The target is a CBS domain-containing protein from Actinomycetota, possibly a single domain of it.

Target sequence: MQEAYSACSGEKGIAREPLKKDTGKRELLVRDVMHLGVLTCKVDTPLCEVAQMMTDNKVHCVVVVDEVGEACGVISDLGLLQAYGRDIASMKAEDVLKGCTIAVQPTATVQEAVAEMTAKHVHHLVILGEHPLHRPVGILAASDIVREMAKGCR

Starting minibinder sequence: GNEDEPQKVILPQPHGQQTFIAPKKVLKKLKKQLEEVLKNDEKNEKNPIKYKDLSVYKLLADPSVVVIENSKGNKMLMSREKAKELIKLIEKV

Backbone model:
């Protein structure tokens, strides 16, 4: 079963149904194009530390988890900018989690992931591991899918 | 380099990198933690390999995922292949 957080910027997209051609390709799954690897922090991690994690590791987001390892949200670089000019030494990760996180499982189809990205206007989805715990294990970026699209152009 | 001087190891990732800054002695211990975890699926969250502030383990639900967790609970998750790459990078230190 696939699960996503509700979208904060939820303009309903109008999906256009393309004319379907039989290309002989099987349907790709998120696991076929995803990359494992993610940085996580706790809800009480100081925001300075989150900023340092992003800078030191050149990443655009950090996933925030609770004590059992389930995703509570994501701090993106844009989301962190909400704290610019504030005392980030006294702030914690949970203080900037007002955004929404959209997630998928590795078993979702790439088509489903694209639909989520375009409908919710996000460039990244959190990849959740399999049950019983849906823990973040990675990030699916729009560029991962674009790279797959480019293979058809060779 | 000097065993006590901080060294910087950069593990490339598709969406950035994972950066490790520690004395050479600590990096050598991290290498050993990684080597042991890769040999032993029973080293998971409930039975991690600990050395000072670092715990290294595989996710119980998905042993293809290697975790390096610090004492503050911040985690770097990576594939087994990236963990092997990190071992080789530390060897060059």
């Amino acid at each position: 079963m696939q699960e996503a957080y509700s979208a904060c910027s939820g303009e309903k997209g109008i999906a256009r149904e393309p004319l379907k051609k039989d290309t002989g390709k099987r349907e790709l799954l998120v696991r076929d194009v995803m990359h494992l690897g993610v940085l996580t922090c706790k809800v009480d991690t100081p925001l300075c530390e989150v900023a340092q994690m992003m800078t030191d590791n050149k990443v655009h987001c950090v996933v925030v988890v609770d004590e059992v390892g389930e995703a509570c949200g994501v701090i993106s670089d844009l989301g962190l900018l909400q704290a610019y000019g504030r005392d980030i030494a006294s702030m914690k990760a949970e203080d900037v989690l007002k955004g929404c996180t959209i997630a998928v499982q590795p078993t979702a189809t790439v088509q489903e992931a694209v639909a989520e990205m375009t409908a919710k206007h996000v460039h990244h989805l959190v990849i959740l591991g399999e049950h019983p715990l849906h823990r973040p294990v990675g990030i699916l970026a729009a560029s991962d899918i674009v790279r797959e699209m480019a293979k058809g152009c060779r | 380099g000097n065993e006590d001087e901080p060294q910087k190891v950069i593990l490339p990732q598709p969406h950035g990198q994972q950066t490790f800054i520690a004395p050479k002695k600590v990096l050598k211990k991290l290498k050993k933690q990684l080597e042991e975890v890769l040999k032993n699926d029973e080293k998971n969250e409930k039975n991690p390999i600990k050395y000072k502030d670092l715990s290294v383990y595989k996710l119980l639900a998905d042993p293809s995922v290697v975790v390096i967790e610090n004492s503050k609970g911040n985690k770097m998750l990576m594939s087994r292949e990236k963990a092997k790459e990190l071992i080789k990078l530390i060897e060059k230190v």

All structures and binding outcomes here are computed predictions, and none has been checked by experiment.

## Design 1: N74H

Binder N74 hydrogen-bonds to target E49 and rests against target M53. In which direction does N74H push predicted binding?

Sharply downward. The binder no longer has a reliable placement, so its new contacts are unknown. A bulkier, more rigid imidazole may not fit where the small amide does.

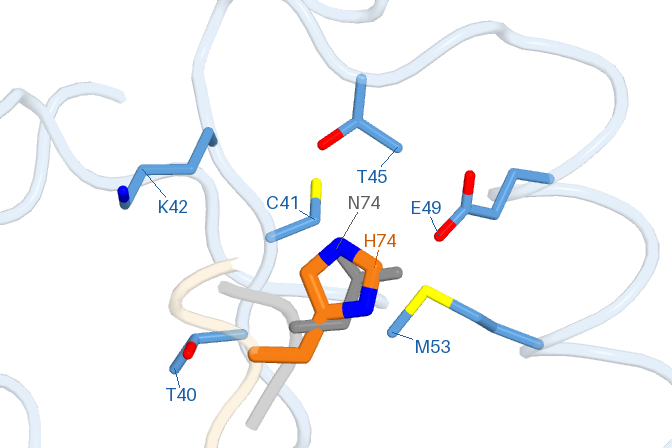
N74H near target T45, E49 and M53, with the old side chain gray, the new one orange and target residues blue. These views use one predicted model apiece and draw its polar contacts as dashes; only those that persist from model to model count as bonds in the text.

## Design 2: Q17E + N74H

Binder Q17 pairs its backbone with target N57 and leans on target N57 and K58, while binder N74 meets target E49 and M53. Would you expect Q17E + N74H to destabilise the complex?

Yes, the complex is likely much less stable. No trustworthy binding mode emerges. N74H does this alone, so the result says little about Q17E.

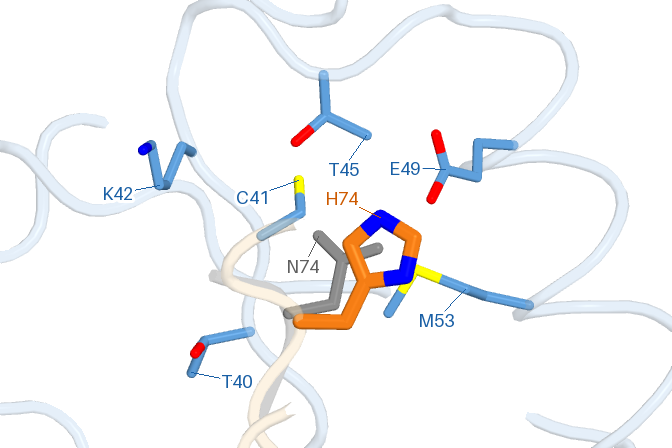
N74H, overlaid on the parent's pose, near target E49 and M53.

## Design 3: E45Q + M76Q

Binder E45 forms a salt bridge with target R135, and binder M76 lies against target L39. Claim: E45Q + M76Q binds better than the parent sequence. Agree or disagree?

Disagree; it is predicted to bind far worse. Binder Q45 keeps only a hydrogen bond to R135, and binder Q76 still touches L39. Losing a charge pair and putting a polar amide against leucine could each be costly.

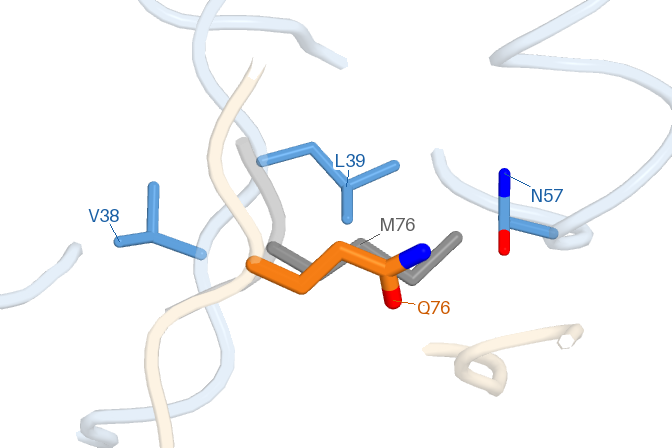
M76Q near target V38, L39 and N57.

## Design 4: P14Q

Binder P14 sits in a loop against target H35. Which way does P14Q move predicted binding?

Downward. Glutamine keeps the H35 contact and hydrogen-bonds to target D144 and the target V33 backbone. Binder Q13 and L77 gain contacts too, but binder S79 loses target L36. These gains may not repay the loss of proline's rigidity.

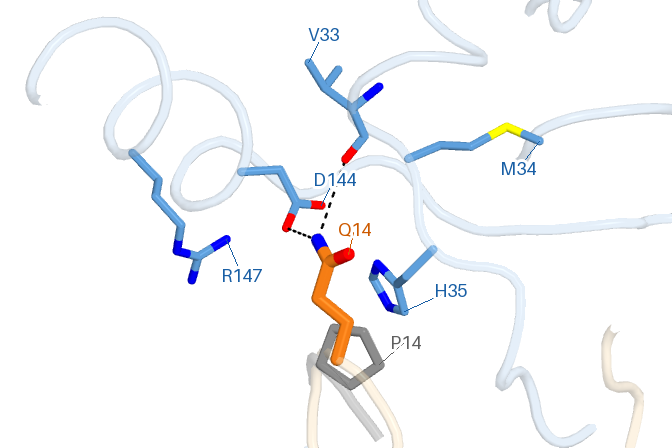
P14Q near target V33, H35 and D144.

## Design 5: Q17E

Binder Q17 lies on a strand, against target N57 and K58. Would you expect Q17E alone to destabilise the complex?

Yes, severe destabilisation is predicted, and the binder's position becomes uncertain. Glutamate has nearly the same shape, so the amide itself may matter, even with a positive lysine nearby.

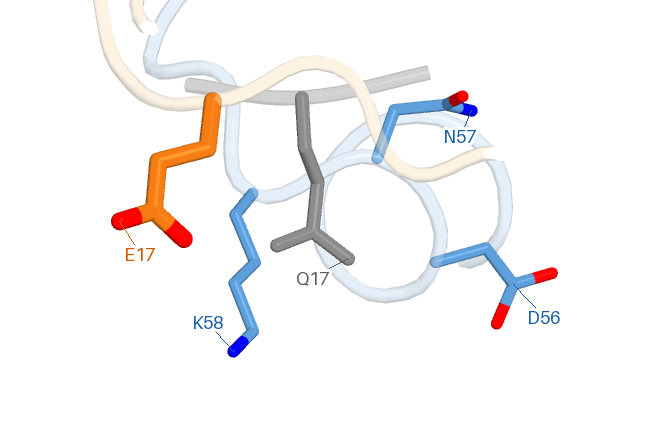
Q17E near target D56, N57 and K58.

## Design 6: K72L + S79M

Binder K72, in a loop, only grazes target K42 and E49, and binder S79 touches target L36. Claim: K72L + S79M improves on the parent sequence. Agree or disagree?

Disagree; predicted binding is much weaker, with no dependable docking arrangement. Removing the positive charge near E49 or crowding L36 could be responsible, but the effects cannot be separated.

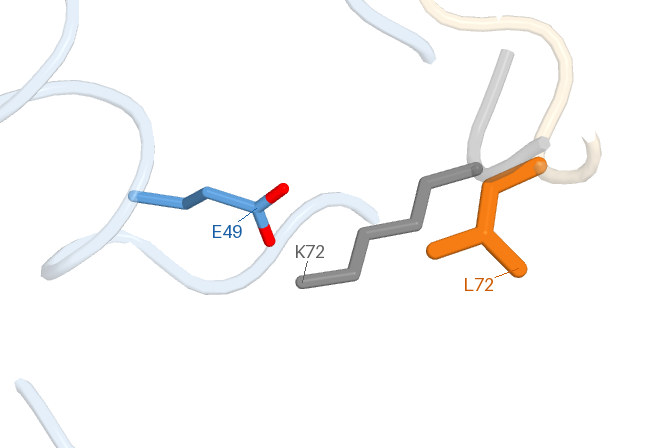
K72L, overlaid on the parent's pose, near target E49.

## Design 7: K72E

Binder K72 makes only glancing contact with target K42 and E49. In which direction does K72E push predicted binding?

Steeply downward. The model cannot settle on a placement. Charges act at a distance, so lysine probably supplies an attraction to E49 that leucine would remove and glutamate reverses.

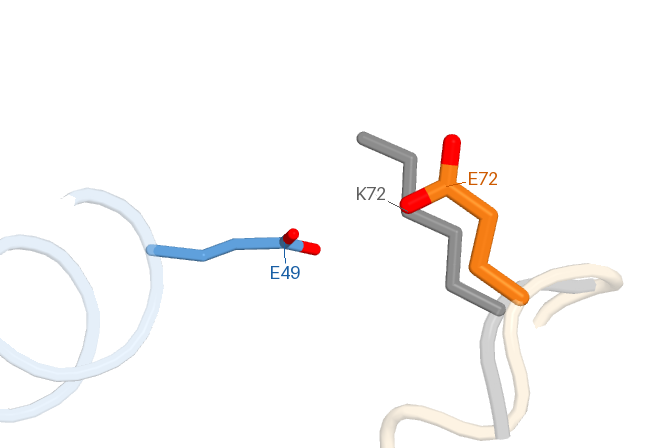
K72E, overlaid on the parent's pose, near target E49.

## Design 8: P14R

The ring of binder P14 rests on target H35. Would you expect P14R to destabilise the complex?

No, stability likely stays about the same. Arginine keeps the H35 contact, hydrogen-bonds to the target V33 backbone and forms a salt bridge with target D144. That bridge, which glutamine cannot make, may just offset the lost rigidity and repulsion from nearby target R147.

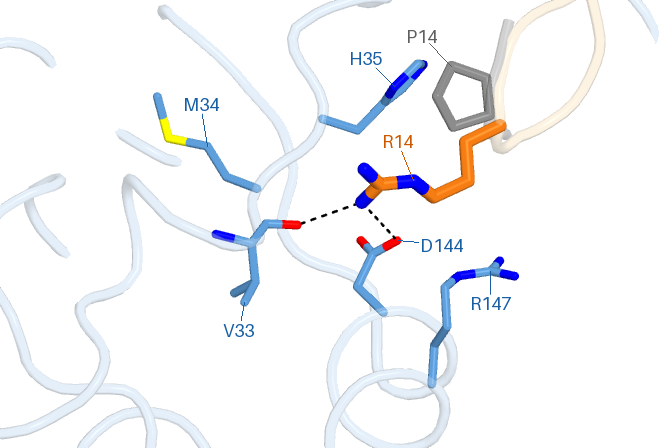
P14R near target V33, H35, D144 and R147.

## Design 9: Q17S

Binder Q17 meets target N57 through its backbone and nestles against target N57 and K58. Claim: Q17S makes a better binder. Agree or disagree?

Disagree; it is expected to bind far worse, and no credible pose is found. Serine is uncharged, so added charge cannot explain every loss here. Glutamine's length and neutral amide both appear to matter.

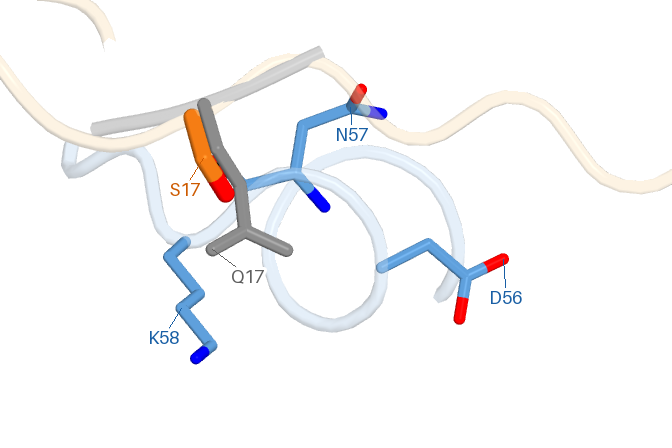
Q17S near target D56, N57 and K58.

## Design 10: L77I

Binder L77 sits on a strand, hydrogen-bonding backbone to backbone with target V38 and pressing against it. Where does L77I send predicted binding?

Upward. Isoleucine keeps both interactions and also reaches target V137, while binder Q18 gains contact with target L39. A β-branched side chain suits a strand and probably fits this hydrophobic patch better. This design becomes the parent sequence.

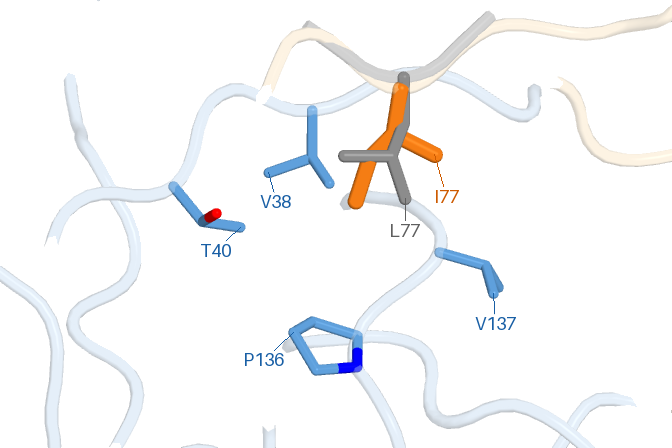
L77I near target V38, T40, P136 and V137.

## Design 11: Q17E

In the new parent sequence, binder Q17 still pairs with target N57 and touches target K58. Would you expect Q17E to destabilise this complex?

Yes, it is likely destabilised greatly, again without a well-defined pose. The improved fit at binder I77 apparently cannot make up for losing glutamine.

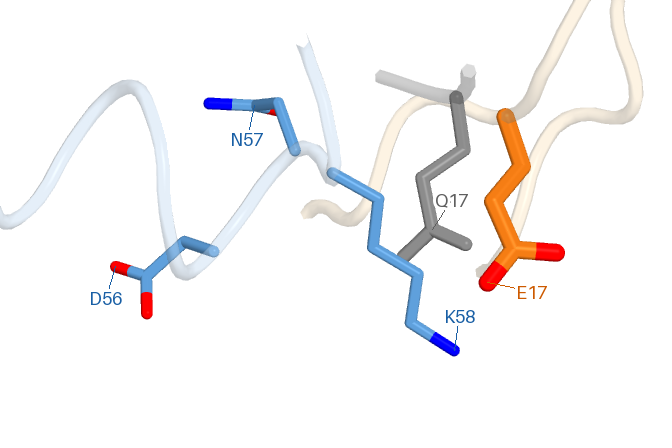
Q17E, overlaid on the parent's pose, near target D56, N57 and K58.

## Design 12: Q18Y + K75S

Binder Q18 touches target L39, and binder K75 pairs its backbone with target T40. Claim: Q18Y + K75S outperforms the parent sequence. Agree or disagree?

Agree, it is predicted to bind better. Binder Y18 lies against L39 and hydrogen-bonds to the target V38 backbone, while binder S75 keeps the pairing and adds a hydrogen bond to T40. Binder Y57 and L59 also gain interactions with target R135. Tyrosine's ring plausibly suits leucine, and serine's hydroxyl suits threonine, but neither substitution can be credited alone. Both join L77I in the parent sequence.

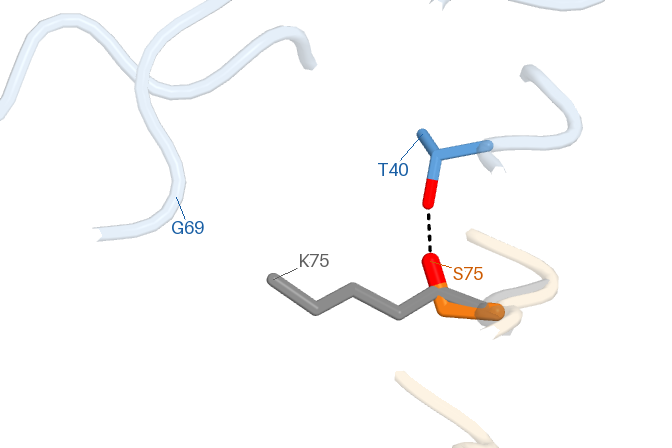
K75S near target T40 and G69.

## Design 13: Y57E

Binder Y57 hydrogen-bonds to target R135 and lies against it. In which direction does Y57E push predicted binding?

Nowhere; it stays about level. Glutamate finds no lasting partner, binder L59 leaves R135, and binder S75 loses its extra hydrogen bond to target T40. These contacts seem dispensable. The parent sequence keeps Y57.

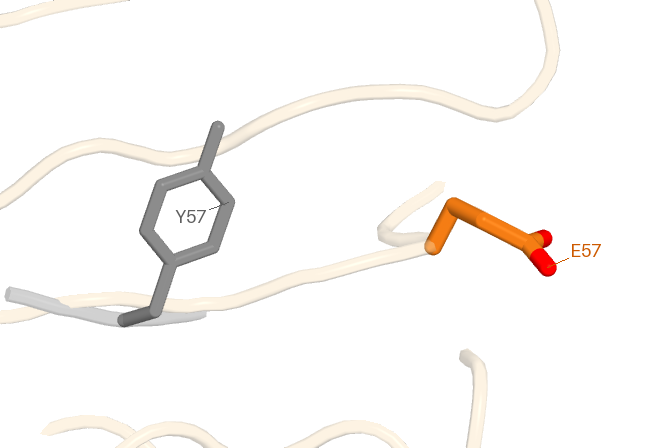
Y57E, with the old binder overlaid on the new pose and no target residue close enough to draw.

## Design 14: H15N + Q17Y

Binder H15 touches target A141 and hydrogen-bonds to target D144, while binder Q17 engages target N57 and K58. Would you expect H15N + Q17Y to destabilise the complex?

Yes, a large loss of stability is predicted. Binder N15 merely brushes its neighbours, losing the D144 bond. Binder Y17 keeps the backbone pairing and the K58 contact but no longer nestles against N57. Either change could account for the drop.

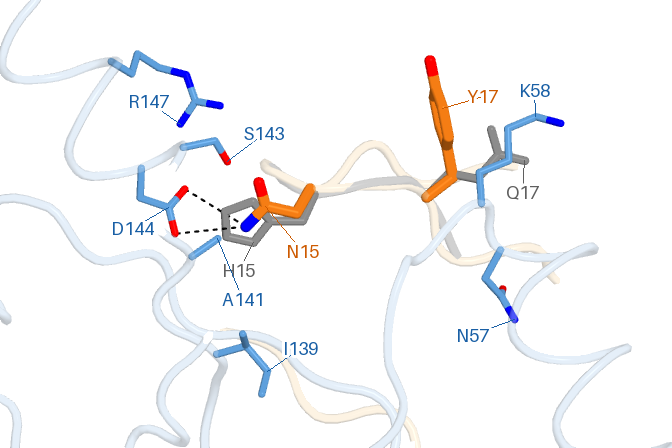
H15N + Q17Y near target N57, K58, A141 and D144.

## Design 15: Y18T + M78Q

Binder Y18 contacts target L39 and the target V38 backbone, whereas binder M78 only skims target G37. Claim: Y18T + M78Q binds better than the parent sequence. Agree or disagree?

Disagree; predicted binding is far weaker. Binder T18 just grazes target N57 and binder Q78 holds no persistent contact, although binder Q17 gains a hydrogen bond to the target D56 backbone. Threonine is probably too short to replace tyrosine, but M78Q may share the blame.

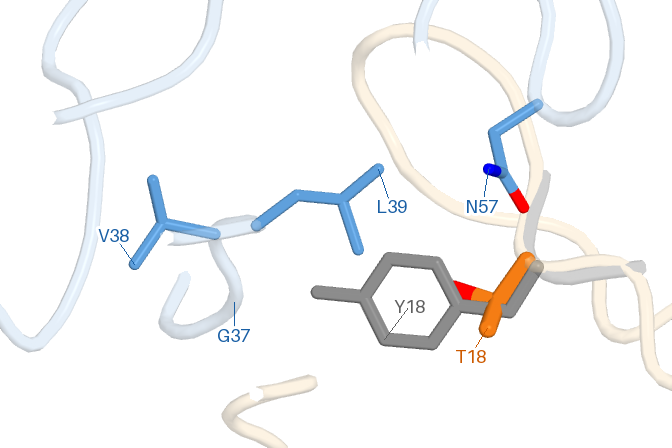
Y18T near target G37, V38, L39 and N57.

## What the predictions favor

The best sequence is design 12, carrying Q18Y + K75S + L77I. It is predicted to bind far better than the start, through a confidently modelled interface.

Final sequence: GNEDEPQKVILPQPHGQYTFIAPKKVLKKLKKQLEEVLKNDEKNEKNPIKYKDLSVYKLLADPSVVVIENSKGNSMIMSREKAKELIKLIEKV

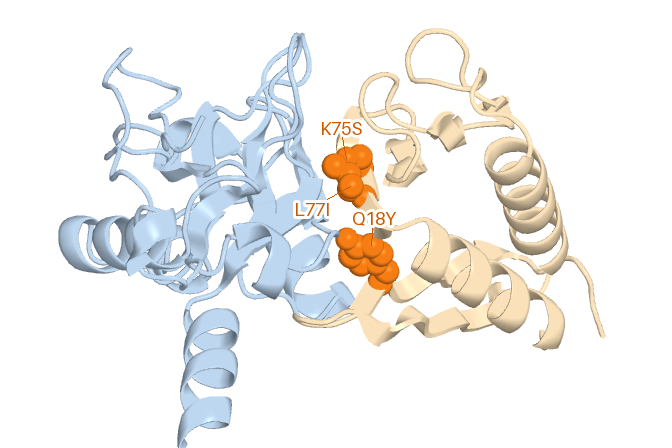
The final complex, with the target pale blue, the binder pale orange and side chains that differ from the start as orange spheres.

The predictions favor two binder strands held by backbone hydrogen bonds: S75 and I77 pair with target T40 and V38, while Q17 and T19 meet target N57 and D56. The target's hydrophobic L36, V38, L39 and V137 suit nonpolar or aromatic cover, supplied by binder V65, M76, Y18 and I77. Isoleucine is preferred to leucine at binder position 77, and Y18 and S75 are supported as a pair.

The polar edges appear selective. The models favor glutamine at binder position 17, asparagine at 74, which ends up among target C41, T45 and M53, and lysine at 72, which forms a salt bridge with target E49 in the final complex. Binder H15, facing target D144, is worth keeping, though it was never changed alone. Binder position 14 tolerates arginine better than glutamine, and 57 tolerates glutamate.

The predictions argue against Q17E, Q17S, N74H and K72E, and against the pairs E45Q + M76Q, K72L + S79M, H15N + Q17Y and Y18T + M78Q. They also suggest that extra hydrogen bonds alone need not improve a design.